The target is a resolvase/invertase-type recombinase catalytic domain-containing protein from an unclassified Desulfosporosinus.

Target sequence: MKNRIKQQGNRVWIYCRVAHPDDMALKFQQEQMAEYARKQGWEVVGITAEQGSGLDFNRKGLKEVMEVVKAGRVDIVLAKSVCRIGRDMCRIMACVDEMDEYGVKLMTADNGELNFKPLRAVIYCRVGPEEQLRL

Starting minibinder: HSKEVIEIYIFADDPEIRKMIEDFVEKIKHKSPSEIIELLKRFIEEELEKRGYNVMLIVDYDQ

Here is the predicted structure of the unmutated complex.
């Protein structure tokens, strides 16, 4: 079946972020996520890639993604991992809740679907050089 | 100065589950970040999930 737009909401918007300017890392994320979506049988309908702080939830790219979500254009937002969305767990949970209100799932390659409602606990670990964690 | 560190945040809906995790973290917090992560994975699988607790471990290597 070729025209399967209605195959259970498989339209995907990819979101990529790097904390510091690094065009190669950002391009690699995009390539990885496009391949991941292909393997899942998902239709990639758009990509947002940006450089920005994981602590800034007013990032232009994240706002673009939320506009796409609210417009009903996608069924899935795909990122490599939780940390691509941000570095503030409470705000990440709020993002997931907002997407859910529009029937959109947040999927990550590293952690699968981010759905915190059935969980009894989340253990969130930030790892890196001391100076980078403070940025 | 490139010393690797780990910050651990626990979000739990039940004080007993929170305490189980906190007690385990206290026992292993002196180890390296990679050892801590591996031990947390095993703890979740062997102690929490076998008791029926759905627990997610998220490891953020933010670049």
């Amino acid at each position: 079946m070729k025209n399967r737009i209605k195959q259970q909401g498989n339209r995907v918007w990819i979101y990529c972020r790097v904390a510091h300017p690094d065009d190669m890392a950002l391009k690699f994320q995009q390539e990885q996520m496009a391949e991941y979506a292909r393997k899942q049988g998902w239709e990639v309908v758009g990509i947002t890639a940006e450089q920005g702080s994981g602590l800034d939830f007013n990032r232009k790219g994240l706002k673009e993604v939320m506009e796409v979500v609210k417009a009903g254009r996608v069924d899935i937002v795909l990122a490599k991992s939780v940390c691509r969305i941000g570095r503030d767990m409470c705000r990440i949970m709020a993002c997931v809740d907002e997407m859910d209100e529009y029937g959109v799932k947040l999927m990550t390659a590293d952690n699968g679907e981010l759905n915190f409602k059935p969980l009894r606990a989340v253990i969130y670990c930030r790892v890196g050089p001391e100076e980078q964690l403070r940025l | 100065h490139s010393k690797e560190v780990i910050e651990i945040y626990i979000f739990a809906d039940d004080p007993e589950i929170r305490k189980m995790i906190e007690d385990f973290v206290e026992k292993i917090k002196h180890k390296s970040p990679s050892e801590i992560i591996e031990l947390l994975k095993r703890f979740i699988e062997e102690e929490l999930e076998k008791r029926g607790y759905n627990v997610m471990l998220i490891v953020d290597y933010d670049q």

All structures and mutation effects are inferred from computer predictions, not measured.

What follows from changing the binder's V to W at position 55, M to V at 56 and D to H at 60? Predicted affinity falls, so the starting design remains the baseline. These second-strand residues originally touch target A121 and I123, L119, and Y124 and R126, respectively. The variant cannot be placed reliably, and no single mutation can be blamed.

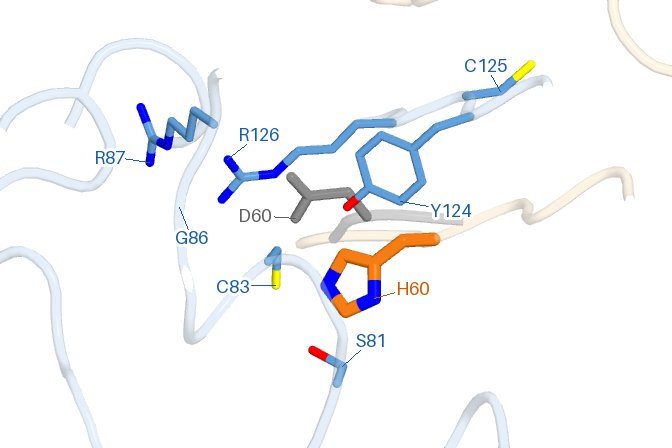
D to H at position 60, with the old side chain gray, the new one orange and target residues, including C83, Y124 and R126, blue. Dashes in these pictures mark polar contacts in a single prediction; the text counts only contacts that most of the models share.

How does the binder respond to E to D at position 7 and D to S at 13? Predicted affinity holds steady. On the first strand, the shorter acid moves its salt bridge from target R126 to R134. In the following loop, serine replaces a salt bridge to target R120 with hydrogen bonds. Both may be even trades.

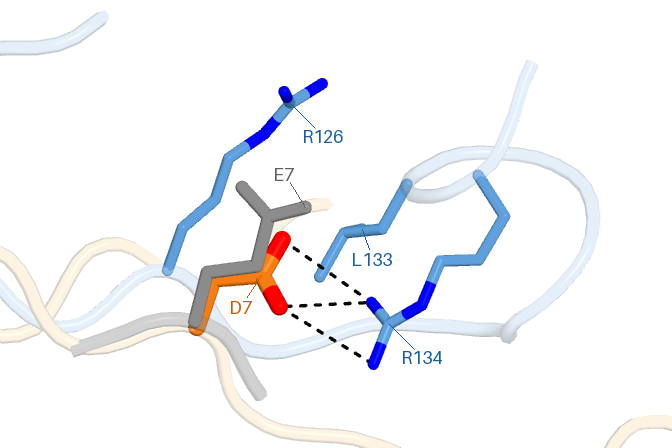
E to D at position 7, near target R126, L133 and R134.

What about I to W at position 6, I to K at 8 and Y to L at 9? Predicted affinity falls. The original side chains lie against target V127, C125 and Y124. Added bulk, a charge in a nonpolar spot or the loss of a ring could each disturb this strand pairing, but the modelled complex is too uncertain to tell.

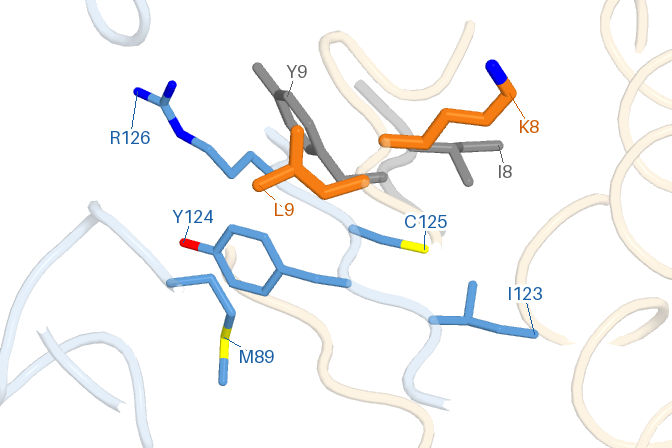
Y to L at position 9 and I to K at 8, overlaid on the baseline pose near target Y124 and C125.

Does E to D at position 7 with Q to D at 63 make a difference? Predicted affinity is essentially unchanged. Binder D7 again exchanges target R126 for R134. The binder's last residue only grazes the target before and after, so its new charge has no partner here.

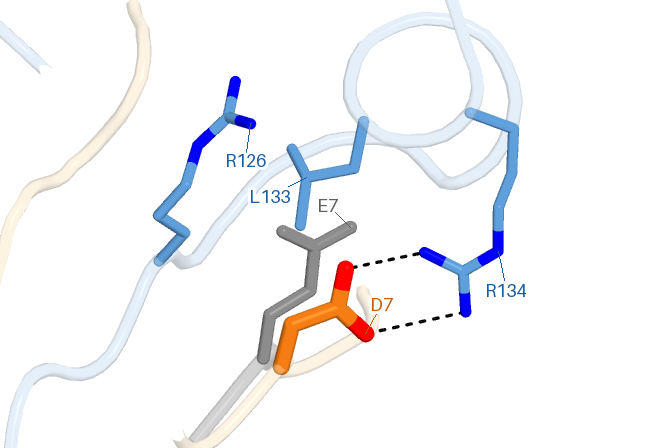
E to D at position 7, beside target R126, L133 and R134.

What comes of E to Q at position 7, I to M at 58 and Y to V at 61? The variant matches the baseline in predicted affinity. Glutamine gives up the salt bridge to target R126, methionine keeps target V82 and M89 while exchanging V122 and Y124 for F116, and valine nearly loses target V127. The backbone hydrogen bonds survive, which may explain the tolerance.

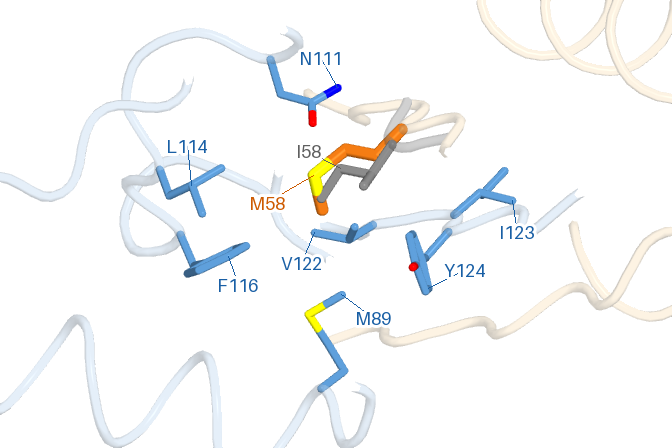
I to M at position 58, among target M89, F116, V122 and Y124.

How do M to V at position 56 and Q to H at 63 fare? Predicted affinity falls, and no dependable binding arrangement emerges. Binder M56 rests against target L119 and pairs its backbone with A121 and I123. Since position 63 is peripheral in the baseline and has already tolerated a mutation, the valine is the likelier cause.

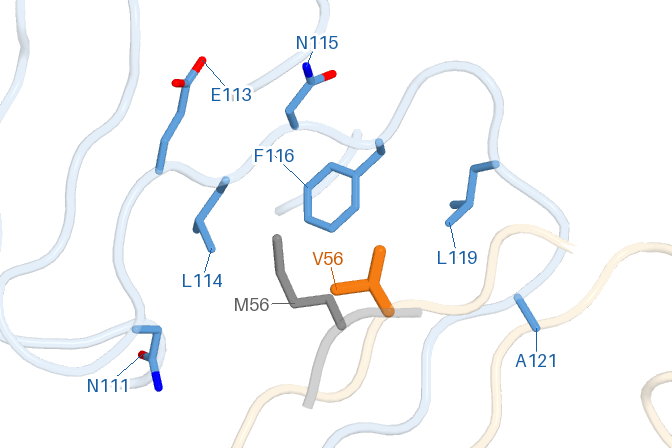
M to V at position 56, near target F116, L119 and A121.

What happens with I to M at position 6, Y to H at 61 and Q to Y at 63? Predicted affinity stays level. Positions 6 and 61 both keep touching target V127, and the new tyrosine reaches target G128 and P129. Losses elsewhere, including binder I58 against target M89, may offset that gain.

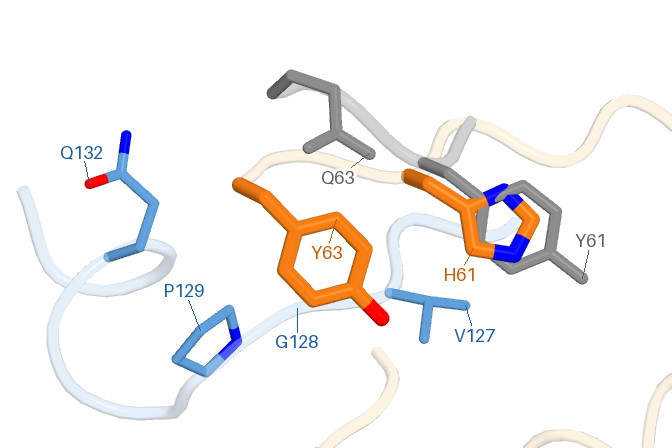
Q to Y at position 63 and Y to H at 61 near target V127, G128 and P129, with the old binder overlaid on the new pose.

And I to F at position 44 with Y to F at 53? Here predicted affinity falls. In the baseline, I44 on the binder's second helix meets target I123, and its loop residue Y53 leans on target R120. One mutation adds bulk and the other removes a hydroxyl, but without a trustworthy structure the cause stays open.

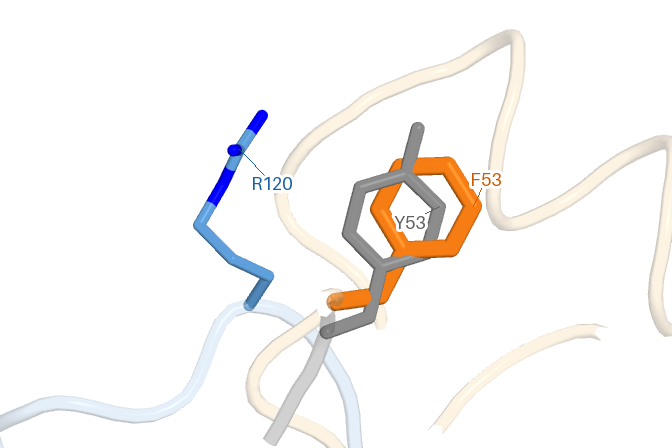
Y to F at position 53, beside target R120.

Do D to E at position 13 and Q to N at 63 change anything? Predicted affinity hardly moves. The longer acid loses its salt bridge and backbone hydrogen bond to target R120, suggesting that this baseline can spare them. The asparagine remains at the fringe, near target Q132.

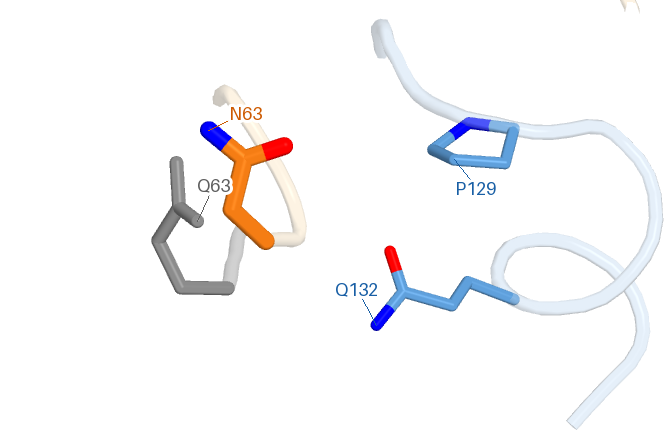
Q to N at position 63 near target P129 and Q132, with the old binder overlaid on the new pose.

What is the effect of Y to F at position 9 and D to I at 13? There is no clear shift in predicted affinity. Phenylalanine keeps target Y124 and adds contact with R126, while isoleucine keeps the backbone bond to target R120 but cannot form a salt bridge. The effects may be small, or may cancel.

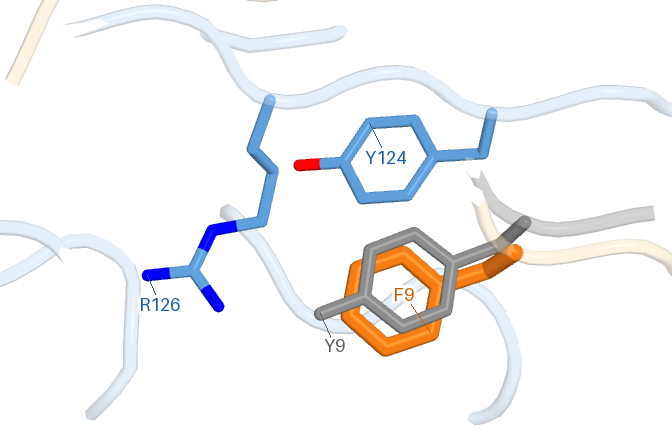
Y to F at position 9, with target Y124 and R126.

Where do V to N at position 5 and D to Q at 13 lead? Predicted affinity remains about the same. Asparagine loses valine's nonpolar contact with target L133, and glutamine drops the charge pairing with target R120. Both retain their backbone hydrogen bonds, which may be enough here.

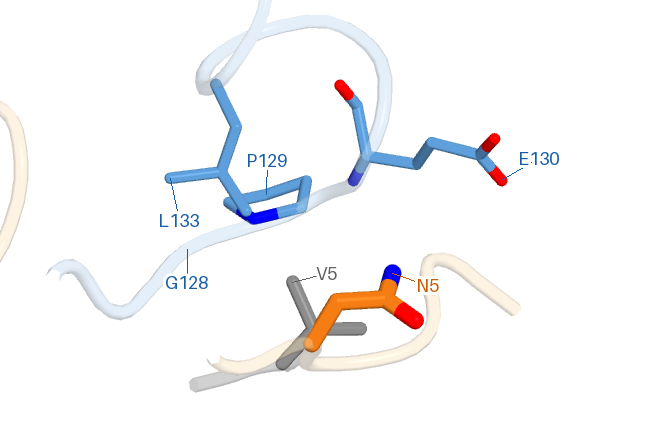
V to N at position 5, near target G128, E130 and L133.

What about N to D at position 54, Y to E at 61 and Q to D at 63? Predicted affinity rises, and this variant becomes the baseline. Positions 54 and 61 keep their contacts, but binder D63 now forms a salt bridge with target R17 and hydrogen bonds with R17, R84 and G54. This anchoring plausibly outweighs the salt bridges lost at target R120 and R87. The same aspartate brought no gain earlier, so it may need its companion mutations to settle into this basic patch.

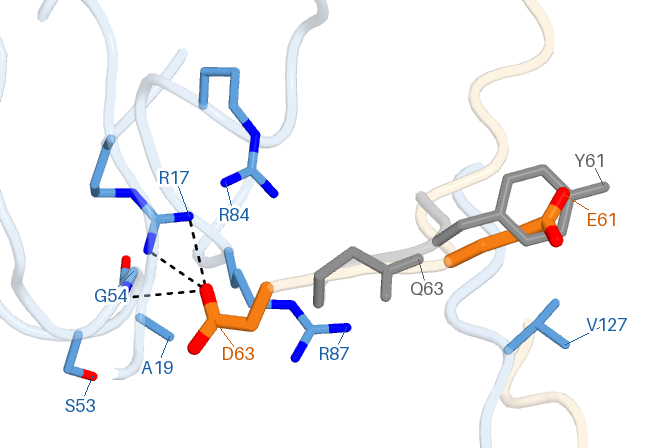
Q to D at position 63 and Y to E at 61, with target R17, R84, R87 and V127.

How does the new baseline take D to Y at position 54, M to I at 56 and E to T at 61? Predicted affinity falls sharply, leaving no reliable structure. The replaced residues touch target L119 and V127. Removing acids may hurt, and position 56 again receives a side chain that branches near the backbone, perhaps a poor substitute for flexible methionine.

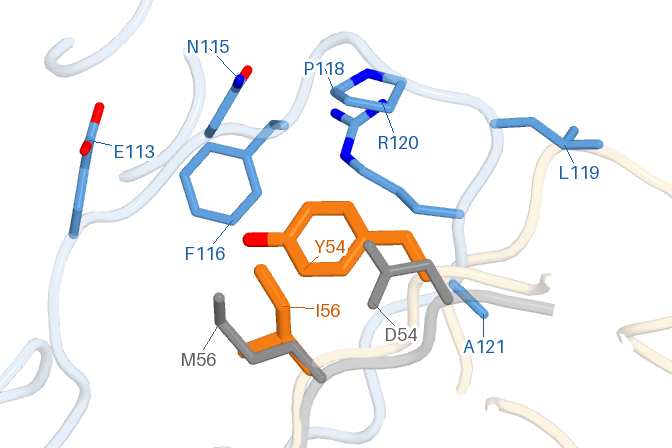
M to I at position 56 and D to Y at 54, near target F116, L119 and R120.

What do I to W at position 17 and I to W at 58 bring? A steep fall in predicted affinity follows. Binder I17, on the first helix, touches target R120, while binder I58 fits against target V82, M89 and Y124. Tryptophan may be too large for either site, though the variant's placement is too uncertain to confirm it.

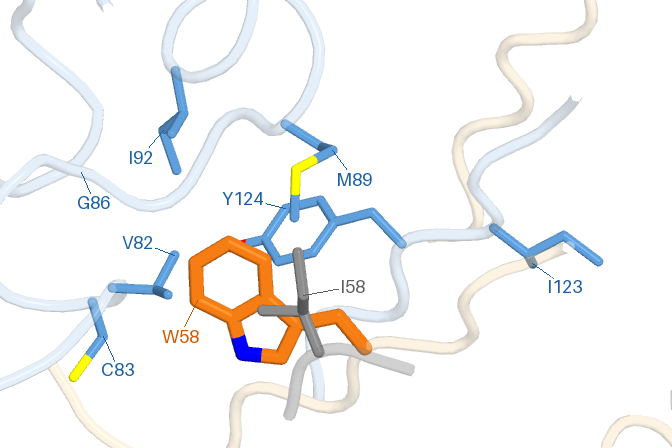
I to W at position 58, among target V82, M89 and Y124.

What if E to D at position 7, Y to F at 9 and I to F at 44 come together? Predicted affinity rises sharply, and all three enter the baseline. Binder D7 now bridges both target R126 and R134, and binder F9 lies against target Y124 and R126. The residue at 44 loses steady contact with the target, so any contribution may come through the binder's own core. Each mutation has appeared before without a gain, suggesting that the combination or the acidic tail matters.

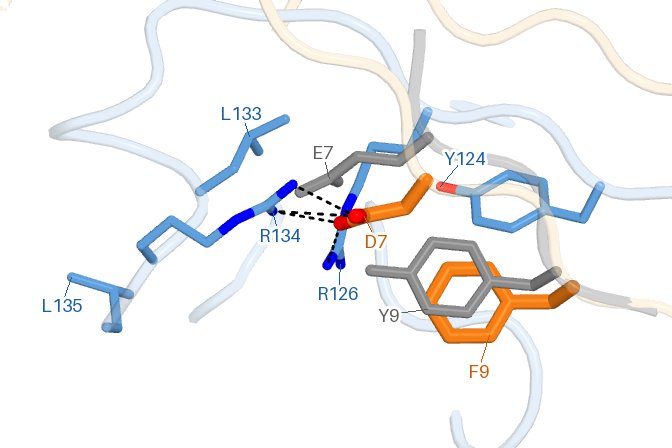
E to D at position 7 and Y to F at 9, with target Y124, R126 and R134.

How do E to W at position 4 and D to L at 63 turn out? Predicted affinity falls a long way. Tryptophan widens its position's contact from target G128 to include V127 and P129, but leucine abandons the polar network around target R17, R84 and G54. Losing that anchor is the likelier explanation, since a nonpolar side chain cannot pair with arginine's charge.

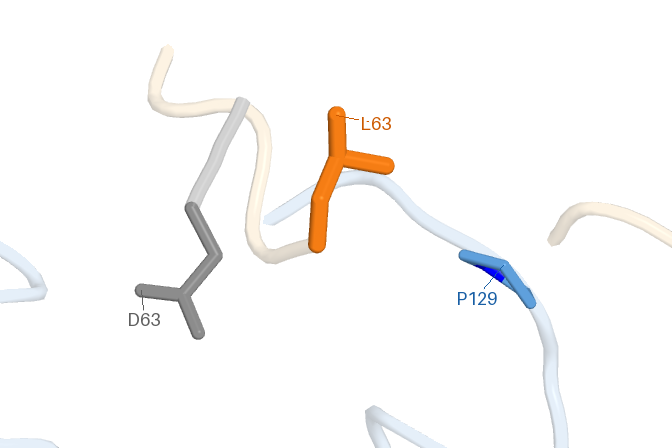
D to L at position 63 near target P129, with the old binder overlaid on the new pose.

What results from V to I at position 5, D to E at 7 and V to A at 55? The variant's predicted affinity falls. Positions 5 and 7 both lose target R134, although glutamate still bridges to R126, and alanine keeps target A121. The loss of R134 may be responsible, but the smaller side chain at 55 could also loosen the binder's core.

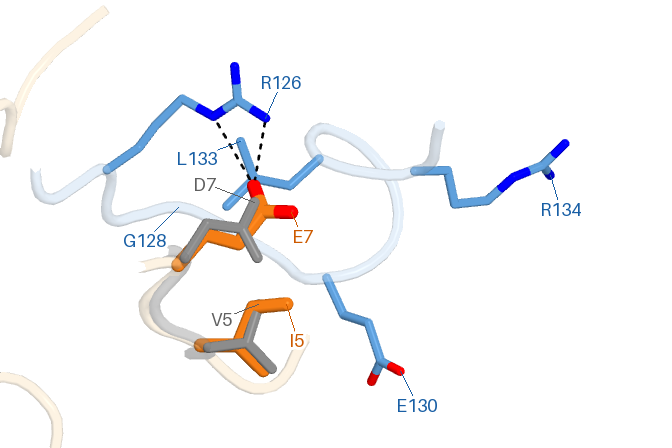
V to I at position 5 and D to E at 7, near target R126, L133 and R134.

And D to S at position 13 with D to K at 54? Predicted affinity rises, and both join the baseline. Where aspartate had only brushed target R120, serine hydrogen-bonds to its backbone, and binder E16 gains a salt bridge to it. Lysine keeps the existing contacts with target L119 and R120. A better fit around R120 may explain the gain, although serine brought none in an earlier variant and neither mutation is tested alone.

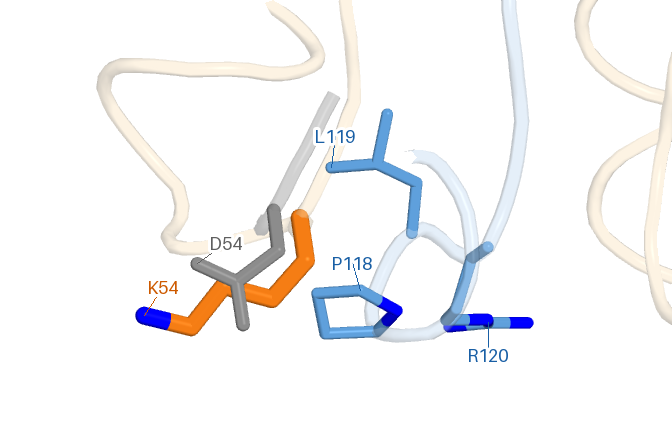
D to K at position 54, beside target P118, L119 and R120.

What happens with K to S at position 3, F to Y at 9 and I to V at 10? Predicted affinity falls. Serine keeps the backbone bond to target E130, and position 10 still scarcely reaches target V122. Tyrosine hydrogen-bonds to target R126 instead of resting against it. That may be a poorer trade here, but the two rings fared alike earlier, so the contacts do not fully explain the result.

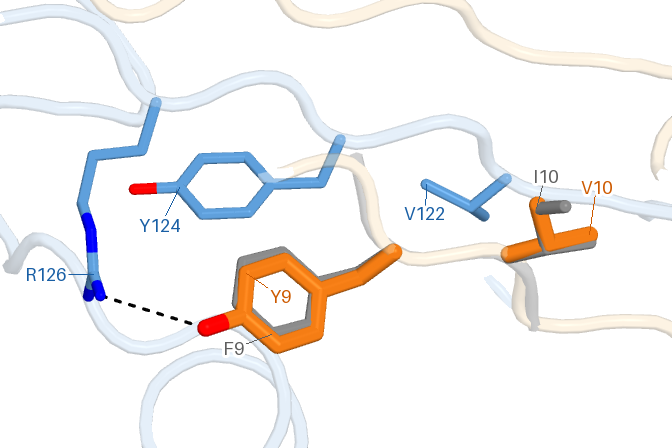
F to Y at position 9 and I to V at 10, near target V122, Y124 and R126.

The best design overall carries D7, F9, S13, F44, K54, E61 and D63, and its predicted affinity is far above that of the start.

Final minibinder: HSKEVIDIFIFASDPEIRKMIEDFVEKIKHKSPSEIIELLKRFFEEELEKRGYKVMLIVDEDD

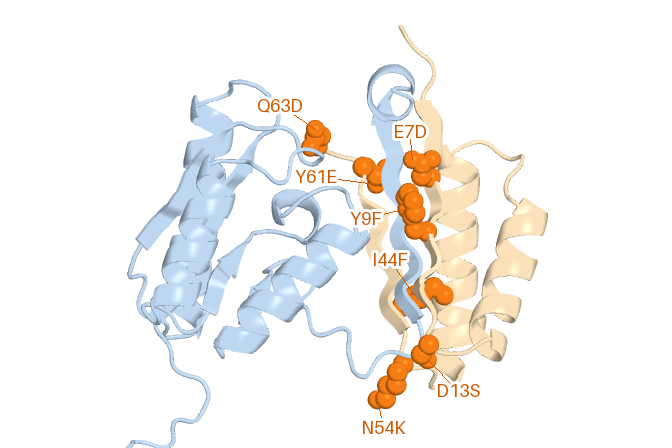
The whole final complex, with the target pale blue, the binder pale orange and side chains that differ from the start as orange spheres.

The predictions favor a binder whose two strands pair, backbone to backbone, with the target stretch from R120 to G128. Nonpolar side chains support that pairing: binder F11 and I58 against target M89, M56 against target L119, and F9 against target Y124 and R126.

Around this core, the predictions favor acids that can reach the target's arginines: binder D7 between target R126 and R134, D60 beside target R87, and D63 at target R17, in a tail that also carries E61. Target R120 is well served by a small hydrogen-bonding serine at binder position 13, with acids at 14 and 16. Position 54 need not be acidic.

The predictions disfavor variants with valine or isoleucine at 56, tryptophans at 17 and 58, combined bulk and charge at 6 and 8, or leucine in place of the anchored aspartate at 63. All these preferences come from mutations made in groups, and several appear only in particular combinations.